Reshaping a nanobody for a bacterial HIT domain-containing protein

The site on this HIT domain-containing protein posed a mixed chemical problem. Histidines, a threonine and exposed backbone groups lay among leucines, valines and phenylalanines, so a binder had to cover greasy surface without leaving buried polar atoms short of partners.

The target sequence: MVENVCVFCAIVSGNAPASVVHSEEDLIVFCDLNPITRGHLLVVPKAHSVGLADLPEATGQRLFGTGQRMAAALRRSGLPCDGVNLLLADGEAAGQTVFHVHLHVIPRHAGDPLRFHTGQRGASRSDLDAVAGLVSAVL

The starting nanobody, numbered sequentially rather than by an antibody scheme: QVQLVESGGGLVQAGGSLRLSCAASGINILRAILAWYRQDPGKQRALVARITSDGSTKYDDSVKGRFTISRDNAKNTVHLQMNSLKPEDTAVYYCNAKGELNWGDYWGQGTQVTVSS

In silico complex, binder last:
């Protein structure tokens, strides 16, 4: 048995159970074990990449594309779905708890339990321009 | 509703051992990061030990080699084995579970550990 076995790698290899929705060459889709809403899915690369920095760009493109297809499927499924969030947590500070990249596909409806508690504030134009400069300088 | 319930605290002589347990309900811990924190009177909670979903562990330097965090995913529990206890280990110990996307940050009520010299 491999030490520190990744729970998503175990699902990919058939060594752990999952409610699989879809599988393709380099991606697998299964239900979240602790769903925020009924129909909450995870789109997961079969290869073990910890976060965005070690995820191949082409895989990331397919990850998002498969997420789009899952969102469309949820809207047709009969599950409550008036909108969809696509969310990816890269790093523990963003709420990543399984260190194998995964894209959340979360169907939304009026009155569902998901809330964003952010402390959102307005920013001055000058601060926004400064931030844009900092980010653009390192692209 | 998610609940974490600690048990196993108490009074023990220096050099002794305790095993803390934390039972989770309302969430499956398989994909969570689990931890034990301690709080001394008048101070903020401090990390004692944590264990990731893949079993990787980290410990505060003061407890390395004496304490062991473990998870029992089948029973939905996390444990802290506390060996070679010292009076400075006296504190309230809290179980913590962090779920995905920071929307699942859960805490127990705490259990008192008192180590007499």
């Amino acid at each position: 048995m491999v030490e520190n076995v990744c729970v998503f790698c175990a699902i990919v290899s058939g060594n752990a159970p999952a409610s699989v929705v879809h599988s393709e060459e380099d991606l697998i889709v299964f239900c979240d074990l602790n769903p925020i809403t009924r129909g909450h899915l995870l789109v997961v690369p079969k290869a073990h990449s910890v976060g965005l920095a070690d995820l191949p760009e082409a895989t990331g493109q397919r990850l998002f594309g498969t997420g789009q297809r899952m969102a469309a499927a949820l809207r047709r499924s009969g599950l409550p779905c008036d909108g969809v969030n696509l969310l990816l947590a890269d790093g523990e500070a963003a709420g990543q708890t399984v260190f194998h990249v995964h894209l959340h596909v979360i169907p939304r409806h009026a009155g569902d339990p998901l809330r964003f508690h952010t402390g959102q504030r307005g920013a001055s134009r000058s601060d926004l321009d400064a931030v844009a400069g900092l980010v653009s300088a390192v692209l | 509703q998610v609940q974490l319930v600690e048990s196993g605290g108490g009074l023990v002589q220096a050099g002794g051992s305790l095993r803390l347990s934390c039972a989770a309900s309302g969430i499956n811990i398989l994909r969570a990061i689990l931890a034990w924190y301690r709080q001394d009177p008048g101070k903020q909670r401090a990390l004692v030990a944590r264990i990731t979903s893949d079993g990787s562990t980290k410990y505060d330097d003061s407890v390395k080699g004496r304490f062991t965090i473990s998870r029992d995913n089948a029973k939905n529990t996390v444990h802290l084995q506390m060996n070679s206890l010292k009076p400075e280990d006296t504190a309230v110990y809290y179980c913590n579970a962090k779920g995905e996307l920071n929307w699942g940050d859960y805490w127990g009520q705490g259990t008192q550990v008192t180590v007499s010299s």

Every structure and outcome here was computed by a predictive model, with nothing measured in a lab. Each round placed mutations on the best design so far, the parent sequence, and was judged against it.

In round 1, the A32M+E100D+L101M variant looked like a better binder than the parent sequence in the prediction. In CDR3, the shorter Asp100 kept the glutamate's hydrogen bonds to the target's Thr97, His102 and His104, but gave up the one to the Val98 backbone. Met101 traded leucine's contact with the target's His104 for Leu87, Leu88 and Ala89, while Met32 in CDR1 only grazed the surface. A snugger CDR3 may explain the gain, though no single mutation could be credited. All three were carried forward.

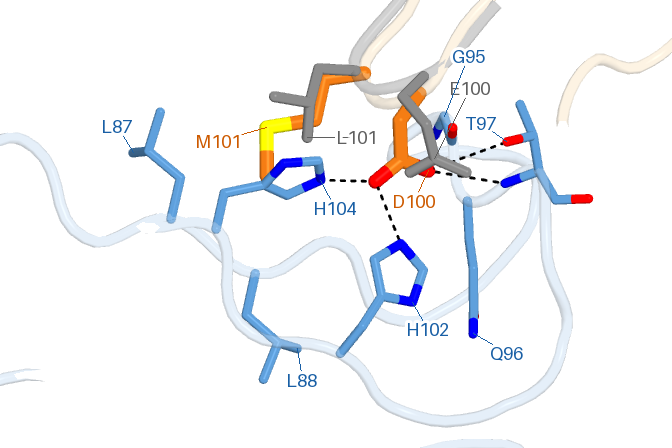
E100D and L101M near the target's Leu87, Thr97, His102 and His104, with old side chains gray, new ones orange and target residues blue. In every panel, a dashed line is a polar contact in that particular model; the text goes by what most predictions agree on, which may be fewer bonds.

Following T52I+W103F in round 2, the nanobody was predicted to bind more strongly. Ile52 in CDR2 lay against the target's Phe99 as threonine had, now without a hydroxyl. Phe103 kept tryptophan's contacts with the target's Ile36, Leu87 and Leu114 and exchanged His104 and Ile106 for Phe116. Both mutations offered purely nonpolar side chains to nonpolar partners, a plausible benefit, and the pair joined the parent sequence.

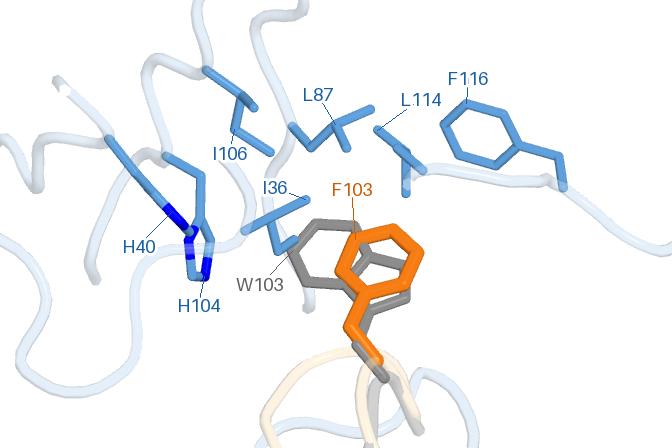
W103F among the target's Ile36, Leu87, Leu114 and Phe116.

In round 3, N28S+N102G likely made the binder neither tighter nor looser. Ser28 lost asparagine's contact with the target's Leu33 but retained the backbone hydrogen bond to Asn34. Position 102 of the binder only skimmed the target's Gly95 before and after. Neither asparagine side chain seemed essential, and the parent sequence stood.

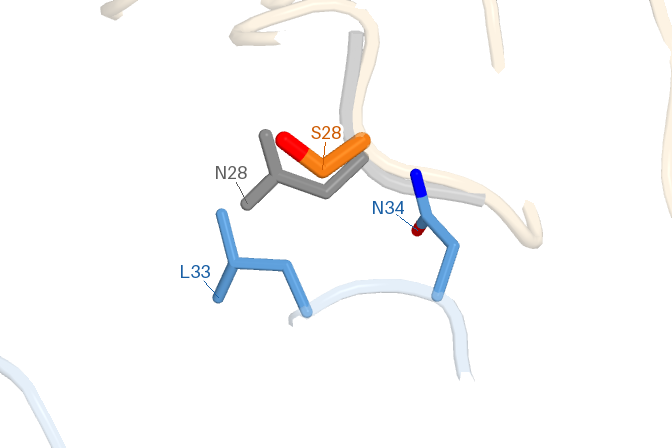
N28S beside the target's Leu33 and Asn34.

In round 4, S53G+D54S+G99V left the modelled hold on the target far looser, and it was set aside. Gly53 lost serine's contact with the target's Val7, while Ser54 settled against Val5. Val99 hardly met the target, but its neighbor Asp100 lost a hydrogen bond to the target's Thr97 and its close fit against His102. Replacing glycine with a branched residue may have strained CDR3, although the CDR2 mutations could also have contributed.

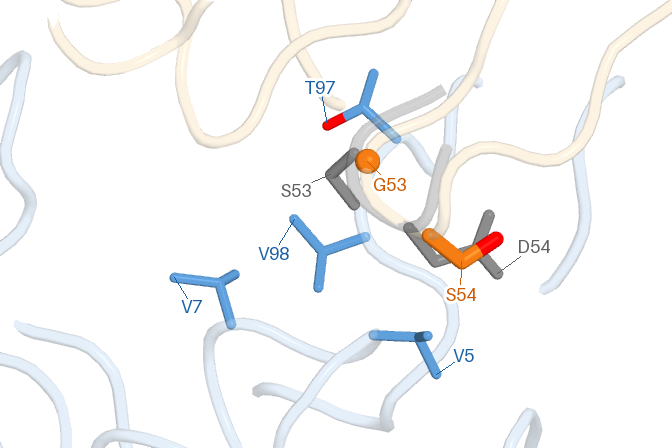
S53G and D54S near the target's Val5, Val7, Thr97 and Val98.

Round 5 tried F103M, a probable wash for predicted binding. Methionine kept the ring's contacts with the target's Ile36 and Leu114, and reached Ile106 in place of Leu87 and Phe116. This hydrophobic patch apparently accepted a flexible chain about as readily as a ring. The binder kept Phe103.

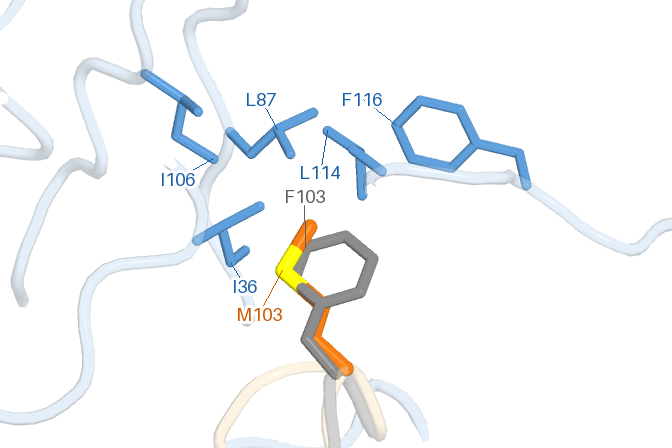
F103M among the target's Ile36, Leu87, Ile106, Leu114 and Phe116.

In round 6, I27L+L30R yielded a binder predicted to grip far less firmly than the parent sequence. Leu27 drew back from the target's Asn34, where isoleucine had rested. Arg30 met the same target residues as leucine, Val7 and Leu33, but brought a charge to partners that could not compensate for it. That mismatch was a plausible cause, though it was never tested alone. The pair was dropped.

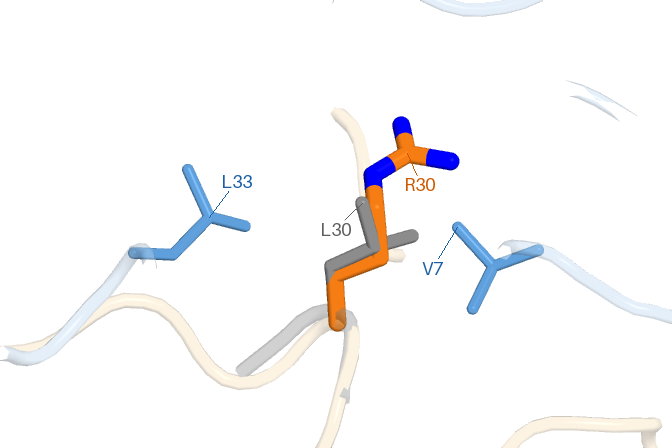
L30R against the target's Val7 and Leu33.

In round 7, the N28D+R31S+D100H variant looked like a worse binder in the model and was not kept. Asp28 preserved asparagine's contacts. Ser31 retained the backbone hydrogen bond to the target's Thr97 but was too short to cover Phe8, Phe30, Leu33 and Val98 as arginine had. His100 formed hydrogen bonds with the target's Asp32 and Thr97 while losing aspartate's bonds to His102 and His104. Either loss could have accounted for the decline.

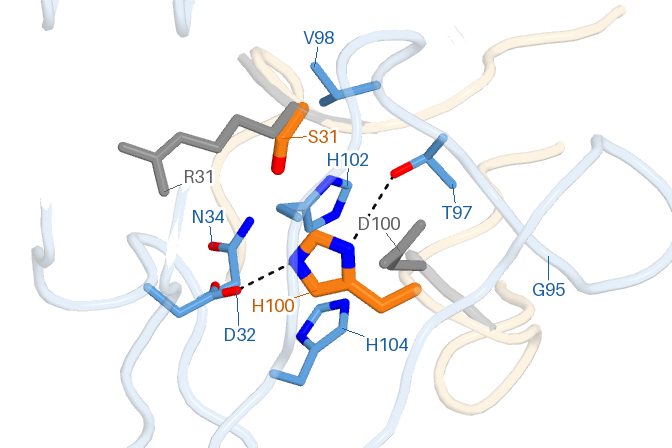
D100H and R31S near the target's Asp32, Thr97, Val98, His102 and His104.

Following R50L+D100R in round 8, predicted binding was far weaker, and the variant was discarded. The model could not place the nanobody reliably, so there were no new contacts to read. Leucine could not supply the salt bridge from the binder's Arg50 to the target's Glu92, and arginine put a long, positive side chain where a short acid had met the target's histidines. How much each mattered remained unknown.

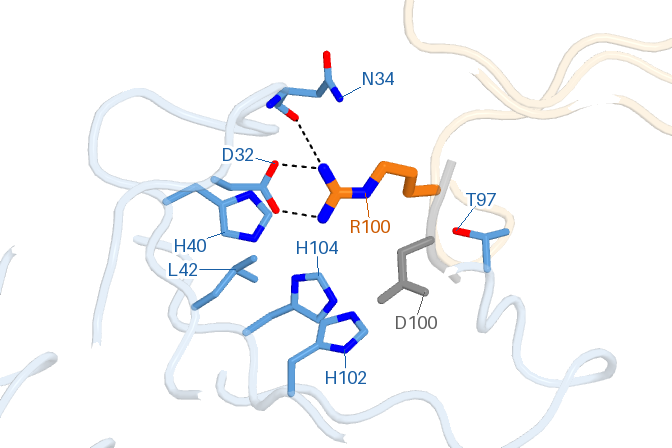
D100R with the target's Asp32, Thr97, His102 and His104.

In round 9, I52L likely left affinity about where it was. Leucine leaned on the target's Phe99 just as isoleucine had, suggesting that the branching of this nonpolar side chain mattered little. Ile52 stayed in the parent sequence.

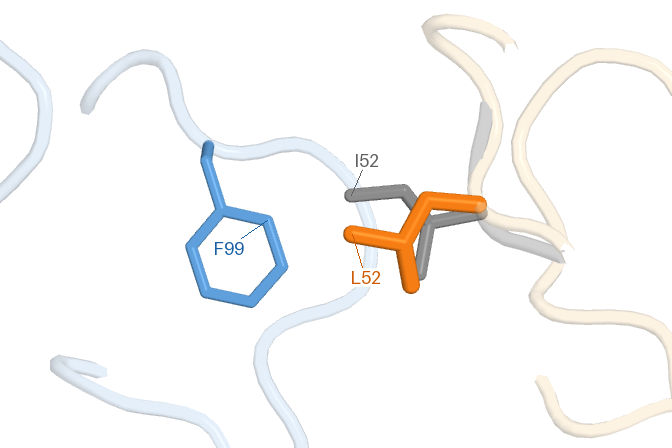
I52L next to the target's Phe99.

In round 10, D100W+F103Y left the computed hold much looser and went no further. Trp100 spread across the target's Ile36, His40, Leu87, His104 and Ile106 but made none of aspartate's hydrogen bonds. Tyr103 lost phenylalanine's contact with the target's Leu87 and brought a hydroxyl to a greasy patch. The extra nonpolar contact apparently could not pay for these changes.

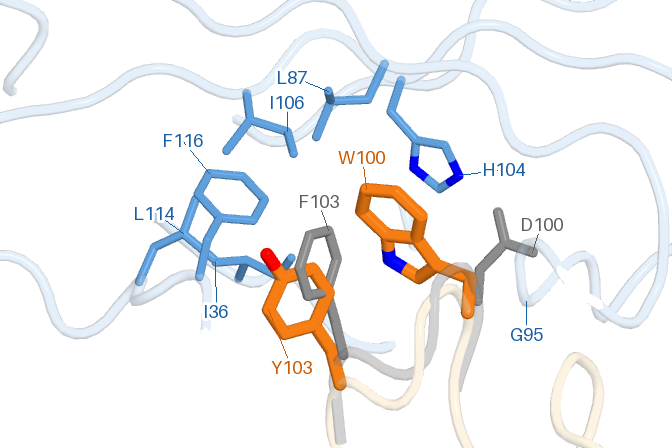
D100W and F103Y near the target's Ile36, Leu87, His104, Leu114 and Phe116.

Round 11 tried R31Y, a probable improvement in predicted binding. Tyrosine kept the backbone hydrogen bond to the target's Thr97 and arginine's contacts with Phe8, Leu33 and Val98, then added Val7 and Leu42 while releasing Phe30. A broad, uncharged ring presumably suited this hydrophobic cluster better than a charged chain. As the only mutation, it earned the credit and entered the parent sequence.

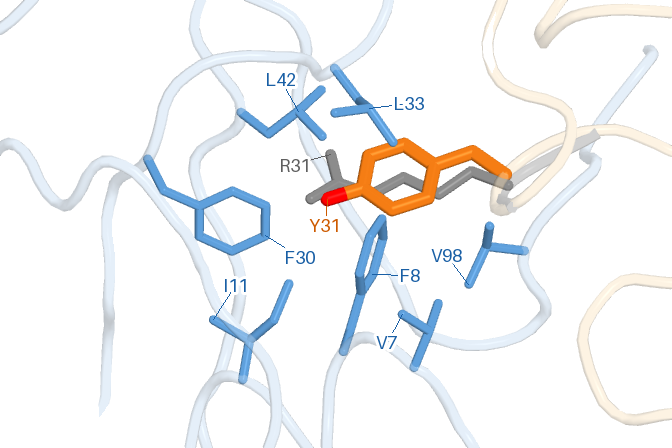
R31Y among the target's Val7, Phe8, Phe30, Leu33, Leu42 and Val98.

In round 12, I27N+N28S+S56K yielded a binder expected to grip less firmly, and it was passed over. Asn27 still touched the target's Asn34, Ser28 again lost the target's Leu33, and binder position 56 had no lasting contact as serine or lysine. Since N28S had been tolerated in round 3, suspicion fell on the other mutations, but the contacts gave no clear explanation.

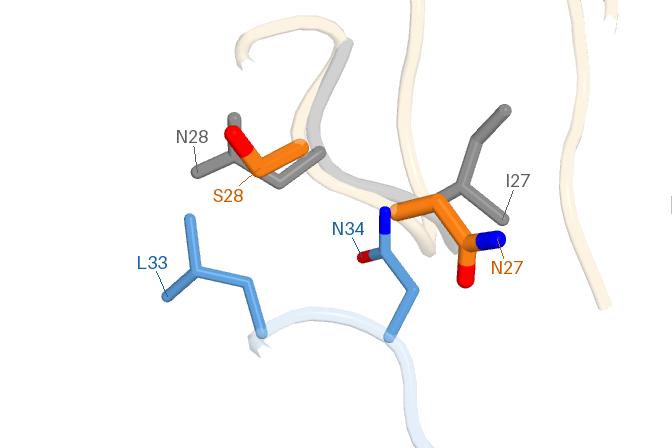
N28S and I27N beside the target's Leu33 and Asn34.

In round 13, the Y31L+I52V+F103L variant looked like a worse binder by computation. Leu31 no longer reached the target's Leu33 or Leu42, and Leu103 fell short of Leu87 and Phe116, while Val52 still met Phe99. Each side chain was hydrophobic but smaller than before, so the patches were probably underfilled. None of these mutations was kept.

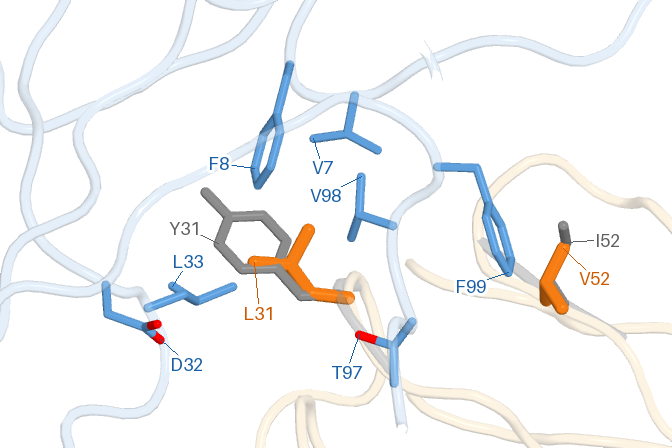
Y31L and I52V near the target's Val7, Phe8, Leu33, Val98 and Phe99.

Following S53G+G99N in round 14, the nanobody was predicted to bind more weakly, and the parent sequence was retained. Both positions made only glancing contacts before and after, which did little to explain the result. As in round 4, CDR2 gained a glycine while CDR3 lost one, so loop shape or flexibility may have been responsible.

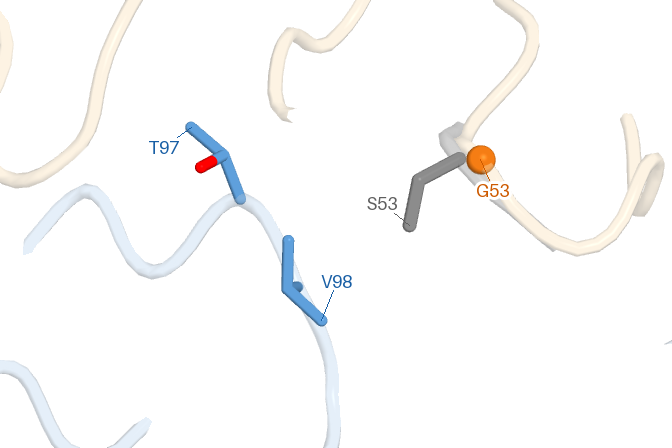
S53G near the target's Thr97 and Val98.

In round 15, D100I likely made the binder looser than the parent sequence. Isoleucine still rested against the target's His104, but aspartate's hydrogen bonds to Thr97, His102 and His104 vanished. This lone mutation gave the clearest sign that the spot called for polar partners. It was not adopted.

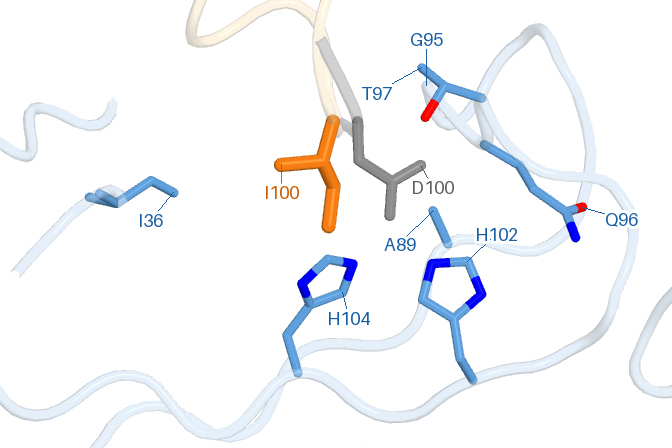
D100I near the target's Thr97, His102 and His104.

The best design was therefore the one from round 11, carrying R31Y+A32M+T52I+E100D+L101M+W103F. It had a confidently modelled interface and was predicted to bind far better than the starting nanobody.

Its sequence: QVQLVESGGGLVQAGGSLRLSCAASGINILYMILAWYRQDPGKQRALVARIISDGSTKYDDSVKGRFTISRDNAKNTVHLQMNSLKPEDTAVYYCNAKGDMNFGDYWGQGTQVTVSS

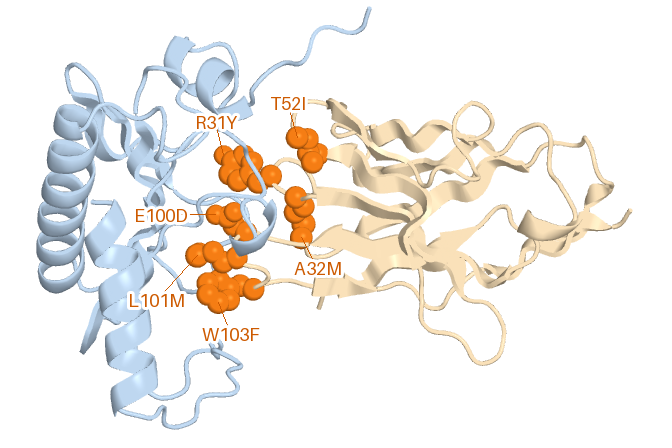
The whole final complex, with the target pale blue, the binder pale orange and side chains that differ from the start as orange spheres.

For this target, the predictions favored a polar anchor flanked by well-filled hydrophobic patches. The anchor was a short acid at binder position 100, hydrogen bonded to the target's Thr97, His102 and His104. Position 31 did best with an aromatic ring against the target's Val7, Phe8, Leu33, Leu42 and Val98. Phenylalanine or methionine served at position 103, facing the target's Ile36 and Leu114, and isoleucine or leucine at position 52, facing its Phe99. The favored design also held Met101 against the target's Leu87 and Ala89, Leu30 against its Val7 and Leu33, and Arg50 paired with its Glu92, though none was tested alone.

The predictions argued most directly against trading the binder's Asp100 for a nonpolar residue. Less certainly, because the mutations came in combination, they discouraged a bulky or positive residue there, a charge at position 30, smaller side chains at 31 and 103, and changes to Ile27, Arg50, Ser53 or Gly99.